Side-chain substitutions at a nanobody interface with a bacilliredoxin

A glutamate at the end of a helix, next to a small hydrophobic patch and a short glycine–proline loop, marks the site considered here. The target is a BrxA/BrxB family bacilliredoxin from Bacilli, and the binder is a nanobody of 115 residues. The structures and the direction of every change in binding are computational predictions, with no measurement to confirm them.

Target sequence: MVYDSPIFLEIIQPMRKELTEIGFQELRSSDDVESAFAEKGITLCVVNSICGCAAGIARPAVAQAIAEGPKPDHMVTVFAGQDVEATQKARTYFKGYAPSSPSIAVLKDGNFVTLIERQQIEGHTTDDVKQKVQHALSQVQ

Starting nanobody: QVQLVESGGALVQPGGSLRLSCAASGFTISGKVARWYRQAPGKEREWVAGMLPGSKYISYEDSVKGRFTISRDDARNTVYLQMNSLKPEDTAVYYCNVFNRREYWGQGTQVTVSS

Predicted starting complex, target first:
Amino acid sequence: MVYDSPIFLEIIQPMRKELTEIGFQELRSSDDVESAFAEKGITLCVVNSICGCAAGIARPAVAQAIAEGPKPDHMVTVFAGQDVEATQKARTYFKGYAPSSPSIAVLKDGNFVTLIERQQIEGHTTDDVKQKVQHALSQVQ
Amino acid sequence: QVQLVESGGALVQPGGSLRLSCAASGFTISGKVARWYRQAPGKEREWVAGMLPGSKYISYEDSVKGRFTISRDDARNTVYLQMNSLKPEDTAVYYCNVFNRREYWGQGTQVTVSS
Repeated sequence: MVYDSPIFLEIIQPMRKELTEIGFQELRSSDDVESAFAEKGITLCVVNSICGCAAGIARPAVAQAIAEGPKPDHMVTVFAGQDVEATQKARTYFKGYAPSSPSIAVLKDGNFVTLIERQQIEGHTTDDVKQKVQHALSQVQ
Repeated sequence: QVQLVESGGALVQPGGSLRLSCAASGFTISGKVARWYRQAPGKEREWVAGMLPGSKYISYEDSVKGRFTISRDDARNTVYLQMNSLKPEDTAVYYCNVFNRREYWGQGTQVTVSS
């Protein structure tokens, strides 16, 4: 991975924007994650990624779920491979799950609830993943 | 001051049509998710329709699909809900919701479908 290449950063920026433009807050540090995950209410956290299933499935599915179903109280994202410190910190909350990206986590009142892992995203339809997100959010209402 | 204001609610006979408007002031709706909800007496508020910025994705609750159309006019800073083939069960207060990071709600407009 070419970390600081201007061309690579230009490729990454649109992937960040897909989530930030609909209200996701990017978490760039371990402290950002600690603060965000401590919030009361329902938190939806996307572990963003450069991979094709993030672009073709995970990000669209999350956006569509938010257009239709319950809005979480907080929407946050960490970018795997780019914001390494934040991603590693977020993963310490996802007890029982190996690291995977893309992935989609739900927390309630500071407590981790569930993770939709890469294997539940890759090779599945956007509609399937949208429904998994909506289901996870509905279960913690 | 920032607000969303719904209008167009009325009393209408079954089979009739209404167009609801949701005008934003103090902020722009461009780039934001737009949704309509409704709340019937004695029931919880339910989602009716939603659309992503730029009308890239539009979706409807099953009971209104094919009868209701959500749309937006970013130049007029307004979201719409066209409601056709109205039924008595569509009777509710209809609420507009717009967001990206901050969430905005309107005060609601009453739609009553009755003979």

In the starting model that glutamate, target E68, forms hydrogen bonds with Y57 and S59 of the binder's CDR2, while framework W47 rests against it and bonds to the backbone of target A67 and E68. Binder V33, L52 and P53 cover the patch formed by target I22, A63 and A67. R35 of CDR1 bonds to the backbone of target I66 and G69. In CDR3, F99 lies against target I66, K71 and M75, N100 meets target I22 and G23, and R101 and E103 touch target G23 and K71, respectively. Each design is made from the best one so far, called the parent, and is compared with it.

The first design combines Y57R in CDR2 with R101I in CDR3 and is expected to hurt binding severely. In the parent, Y57 lies against target Q64 as well as bonding to E68, and R101 touches target G23. The variant has no reliable predicted placement. Arginine might seem a natural partner for glutamate, but it may replace the tyrosine ring poorly, although the loss cannot be assigned to either substitution alone.

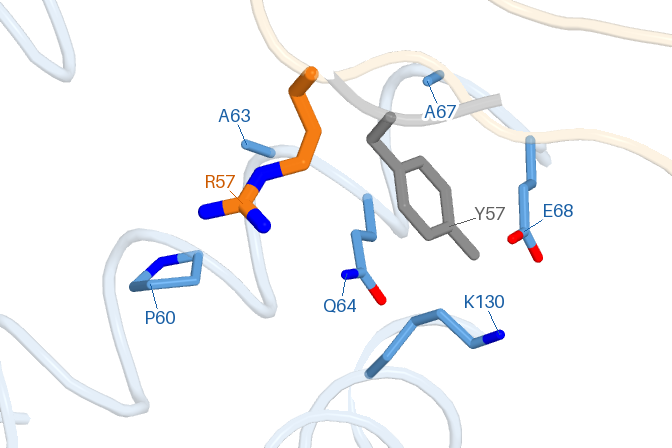
Y57R is shown near target Q64, A67 and E68, with the old side chain in gray, the new one in orange and target residues in blue. Dashes in these pictures mark polar contacts in a single prediction; a bond that most other predictions lack is treated as absent in the text.

R35M, in CDR1, is also expected to hurt greatly. The arginine lies over target A67 and bonds to the backbone where the helix ends. Methionine cannot donate such hydrogen bonds, which plausibly explains why no convincing complex emerges.

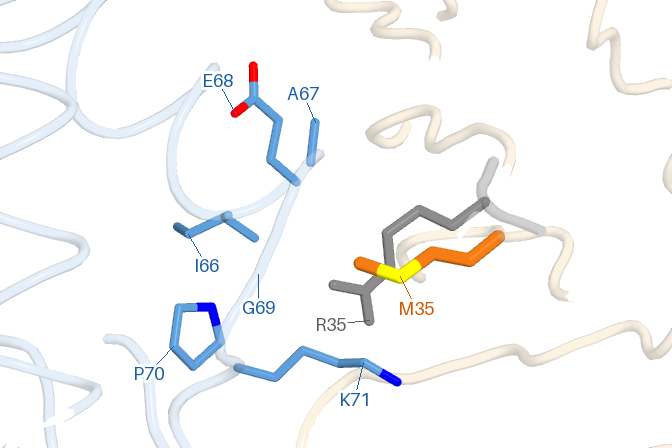
R35M is shown beside the target segment from I66 to K71.

Pairing V33A in CDR1 with Y57Q is expected to hurt by a wide margin, so the starting sequence remains the parent. V33 covers target I22 and A67, and Y57 spans target Q64 and E68. The new contacts are uncertain, but both replacements offer less nonpolar surface, and either could loosen the fit.

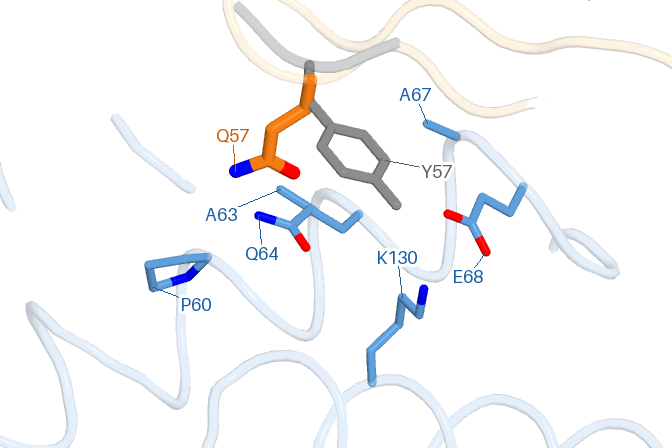
Y57Q is shown near target Q64 and E68, with the variant laid onto the parent's pose.

V33I and R35K together are expected to help, and both are carried forward. I33 keeps the contact with target A67 and touches I66 in place of I22. K35 still lies on target A67 and bonds to the backbone of I66, although the bond to G69 is lost, as is the one from binder W47 to target A67. The larger isoleucine may fill the hydrophobic patch better while lysine preserves a charged donor, but their contributions are not separated.

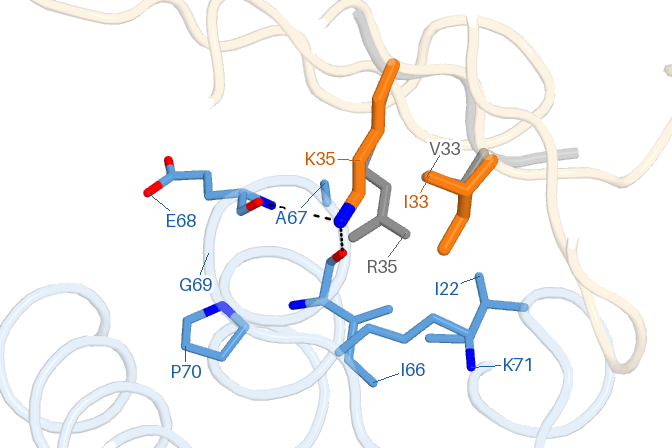
V33I and R35K are shown with target I22, I66, A67 and G69.

Two CDR2 substitutions, L52V and S59R, are expected to hurt this new parent badly. L52 covers target A63 and A67, while S59 sits against target E68 and bonds to it. Valine may be too short to reach the alanines, and arginine too long for the serine's space, though there is no dependable model of the variant to show either.

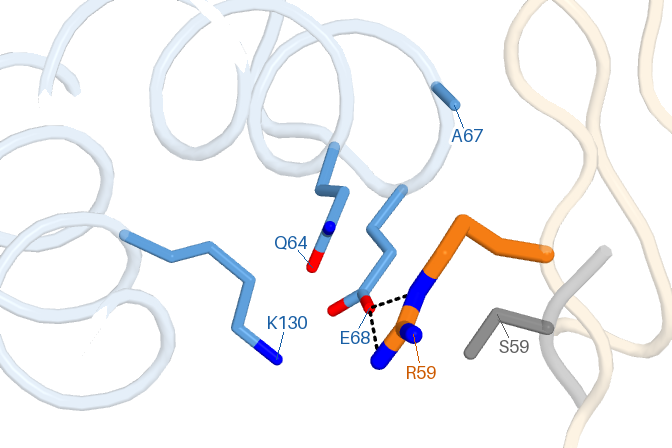
S59R is shown with target Q64, A67, E68 and K130.

The design carrying I33Y and K35N is expected to hurt considerably. It replaces both CDR1 residues that meet target I66 and A67, and its position on the target is unresolved. Tyrosine could crowd the helix, and the shorter, neutral asparagine could fail to reach the backbone that lysine engages.

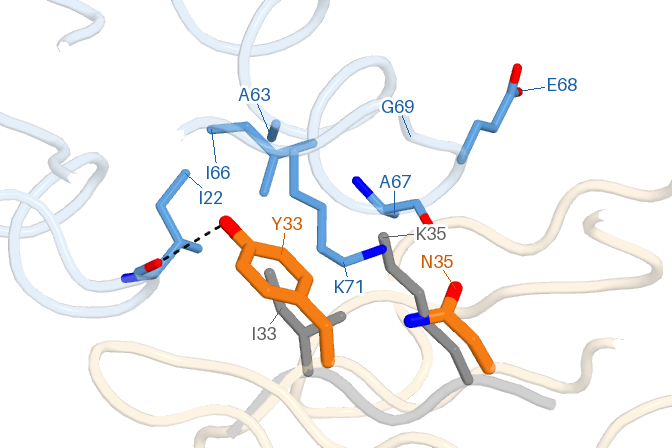
I33Y and K35N are shown near target I22, I66, A67 and G69.

F99I, in CDR3, is expected to help greatly, and this design becomes the parent. Where phenylalanine touches target I66, K71 and M75, isoleucine touches only K71. Elsewhere, binder W47 regains its bond to the backbone of target A67, and binder R101 loses contact with target G23. The gain thus comes with less contact at the substituted position. One reading is that the smaller side chain lets the rest of the nanobody settle more favorably against the helix end.

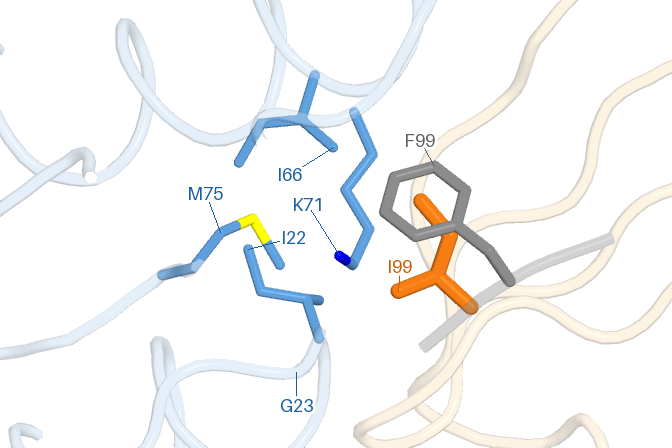
F99I is shown with target I66, K71 and M75.

Introducing L52F with I99Q is expected to hurt substantially. In the parent, L52 lies along target A63, Q64 and A67, and I99 against target K71. The variant cannot be placed with confidence. A rigid ring may fit poorly on the helix, and a polar amide may be a poor partner for the hydrocarbon stem of the target lysine.

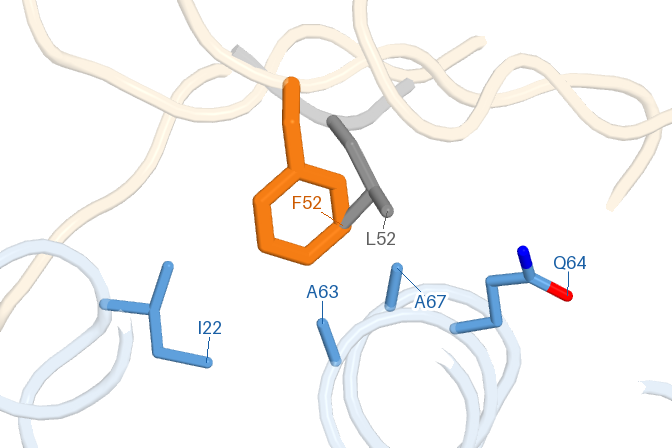
L52F is shown with target I22, A63, Q64 and A67.

On its own, I33Y is expected to hurt severely. In this parent the isoleucine nestles among target I22, I66 and A67, whereas tyrosine yields no credible arrangement. The substitution is therefore unfavorable even without K35N, probably because a space that accepts valine or isoleucine cannot take a long ring with a polar tip.

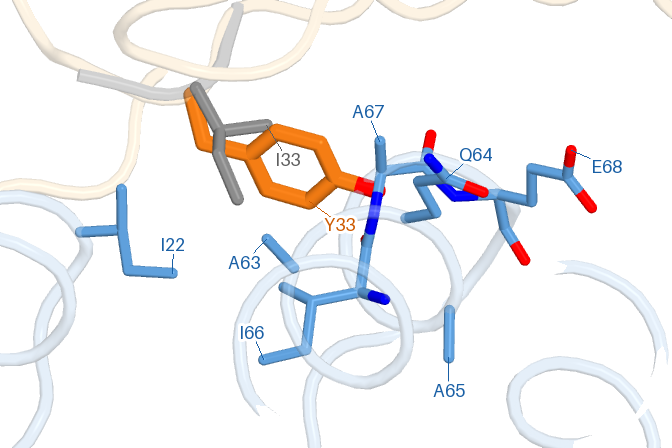
I33Y is shown near target I22, I66 and A67, with the variant superimposed on the parent's pose.

The CDR1 pair S30K and K32Y is expected to help, and both substitutions pass into the parent. Position 30 has no persistent contact with the target before or after, and tyrosine gives up the glancing contact of K32 with target E21. In CDR3, N100 gains a bond to the backbone of target E21 and a contact with I22, and R101 returns to target G23. Meanwhile, binder I33 and W47 lose their contacts with target I22 and G69, respectively. The effect may be indirect, since the contacts of the substituted residues do not explain it.

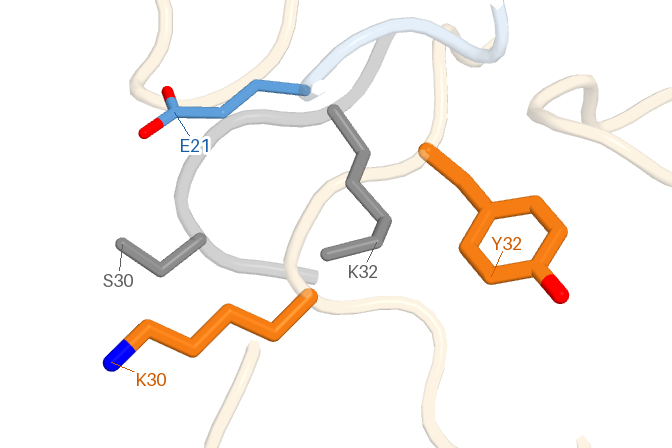
S30K and K32Y are shown with target E21.

Made singly, S59R is expected to hurt a great deal. The serine fits closely against target E68 and bonds to it, while the arginine variant has no trustworthy bound model. An opposite charge appears insufficient here, perhaps because only a small side chain fits so near the glutamate.

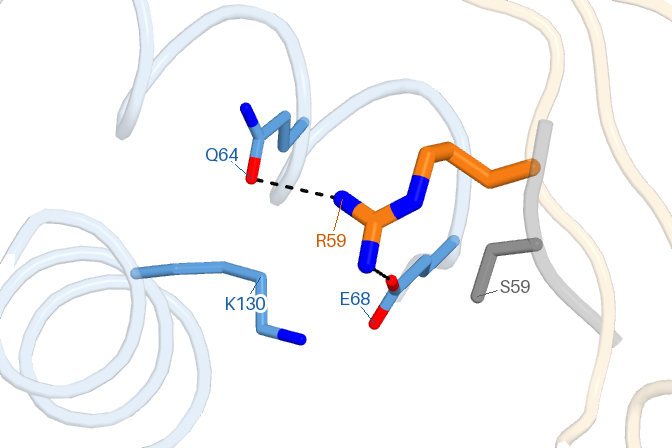
S59R is shown beside target Q64, E68 and K130.

I99W is likewise expected to hurt heavily. It exchanges a compact contact with target K71 for the largest aromatic side chain, whose placement remains undetermined. Together with the earlier gain on removing phenylalanine, this suggests that room at this position is limited.

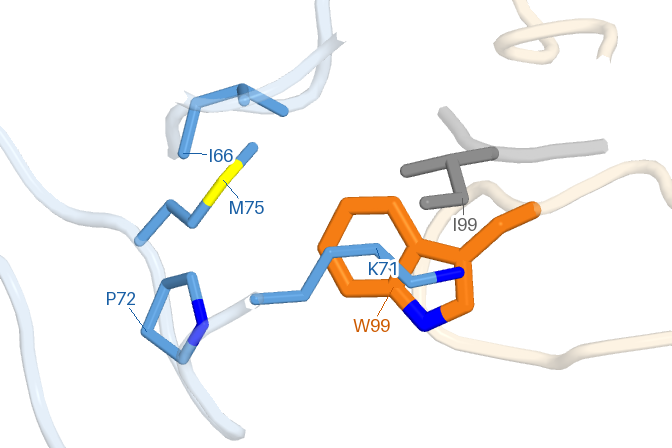
I99W is shown with target I66, K71, P72 and M75.

When I99P is combined with R101G, the change is expected to hurt sharply. The parent's I99 meets target K71, and its R101 now lies along target G23 and Q25. No reliable contacts can be read for the variant. Proline restricts the backbone, while glycine loosens it and removes a side chain, so either could disturb the shape of CDR3.

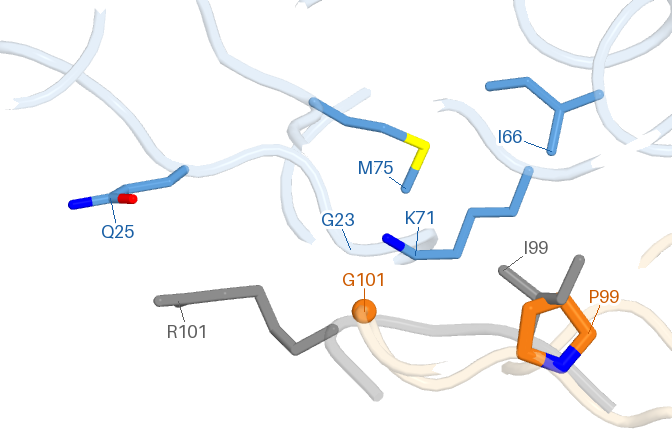
I99P and R101G are shown near target G23, Q25 and K71, with the variant laid onto the parent's pose.

N100Y, in CDR3, is expected to hurt greatly. The asparagine bonds to the backbone of target E21 and rests on I22, whereas tyrosine touches G23 instead. Across the interface, the bonds that binder K35 and framework Y37 make to the backbone of target G69 in this parent disappear, and binder Y57 shifts its packing from target E68 to A67. The ring seems both to remove a local anchor and to displace the binder at the helix end.

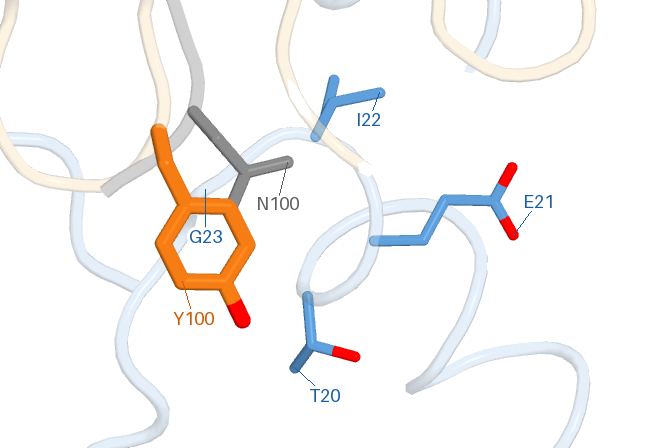
N100Y is shown with target T20, E21, I22 and G23.

A design with K35R and L52N is expected to hurt substantially. K35 bonds to the backbone of target I66 and G69, and L52 covers target A63 and A67, but where their replacements would sit is unclear. Because arginine makes those same bonds in the starting model, suspicion falls on placing a polar asparagine over two alanines, although this design does not isolate it.

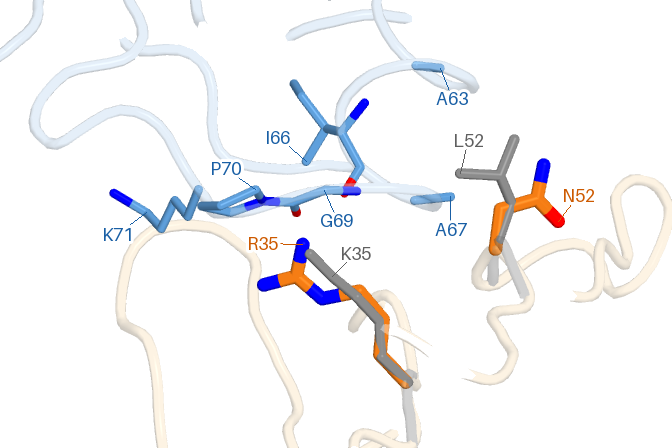
K35R and L52N are shown near target A63, I66, A67 and G69, with the variant overlaid on the parent's pose.

K35N together with N100Y is expected to hurt badly. The parent uses these positions to hold the target backbone on both sides of the site, at I66 and G69 and at E21, and the variant finds no well-defined pose. N100Y is already unfavorable alone, so the cost of K35N remains unknown.

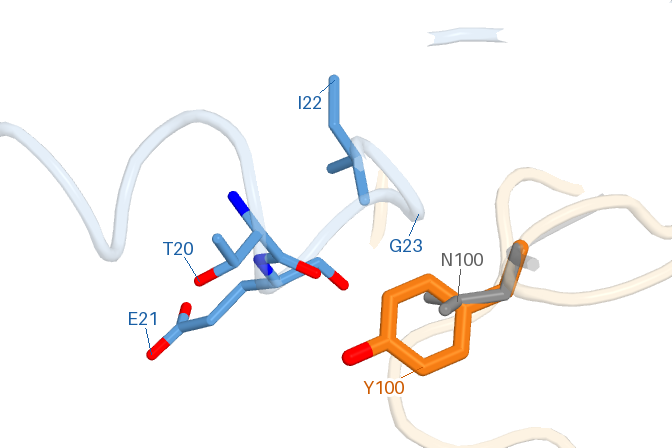
N100Y is shown beside target T20 to G23, with the variant placed on the parent's pose.

At the same positions, K35D and N100Q are expected to hurt severely. The same backbone bonds are at stake, and again the complex is uncertain. Aspartate would present a negative charge and no donor to the target's carbonyl oxygens, while glutamine keeps the amide but may carry it too far for target E21.

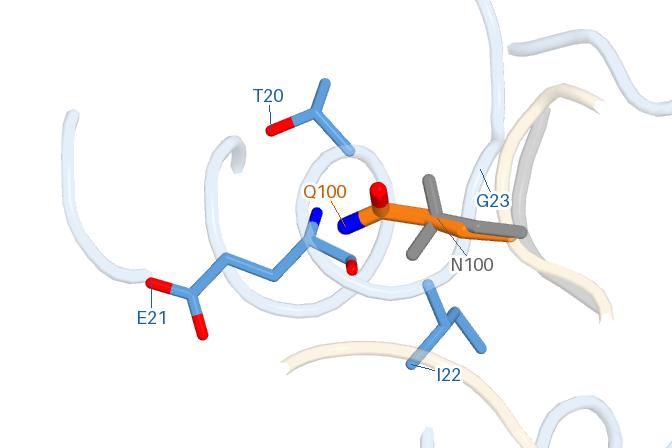
N100Q is shown near target E21, I22 and G23, with the variant superimposed on the parent's pose.

The reversion I99F is expected to hurt by a large margin, and the parent is retained. Phenylalanine again reaches target I66 and M75 as well as K71. Binder E103 gains a salt bridge with target K71, and binder Y57 a contact with target A67. However, binder K35 and Y37 lose their bonds to target G69, and binder W47 its bond to target A67. These backbone bonds appear to matter more than the added contacts.

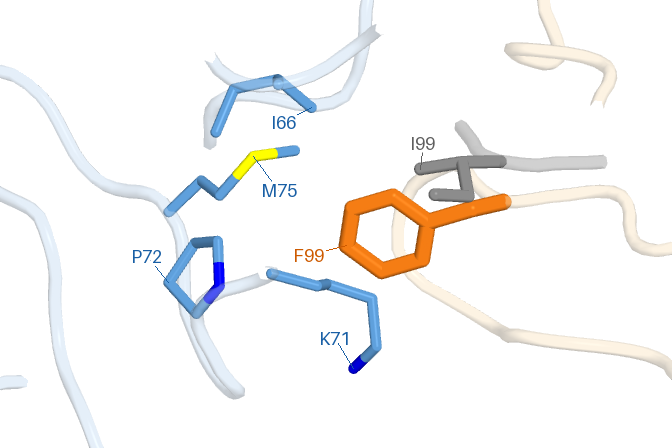
I99F is shown with target I66, K71, P72 and M75.

The best design overall carries S30K, K32Y, V33I, R35K and F99I. Together they are expected to help greatly relative to the starting nanobody, and the interface is predicted with confidence.

Final nanobody: QVQLVESGGALVQPGGSLRLSCAASGFTIKGYIAKWYRQAPGKEREWVAGMLPGSKYISYEDSVKGRFTISRDDARNTVYLQMNSLKPEDTAVYYCNVINRREYWGQGTQVTVSS

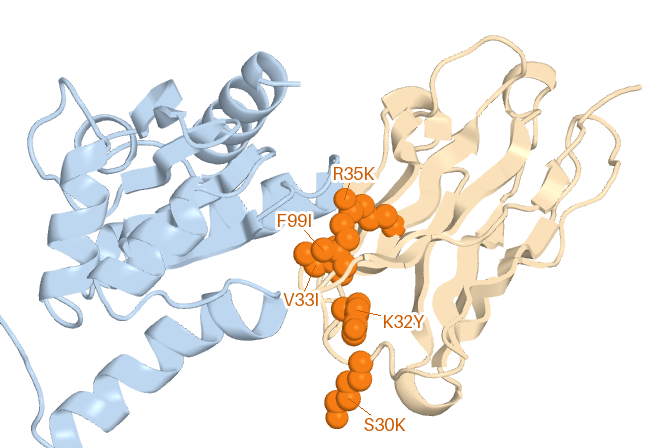
The whole final complex is shown with the target in pale blue, the binder in pale orange and the side chains that differ from the start as orange spheres.

The predictions favor a binder that supplies hydrogen bonds to the target's exposed backbone. Binder K35, Y37 and W47 do this at target I66, A67 and G69, with a long, positively charged donor apparently suiting position 35, and binder N100 does it at target E21. Target E68 is served by the hydroxyls of binder Y57 and S59. Medium-sized aliphatic side chains are favored at binder positions 33 and 52, over target A63, I66 and A67, and at position 99, against target K71, while binder P53, R101 and E103 complete the rim. Binder K30 and Y32 are favored as a pair despite lacking steady contacts. The clearest choices to avoid in the binder are aromatic rings at positions 33, 99 and 100, methionine at 35 and arginine at 59. More generally, the predictions disfavor extra bulk that costs the backbone bonds at the end of the target helix.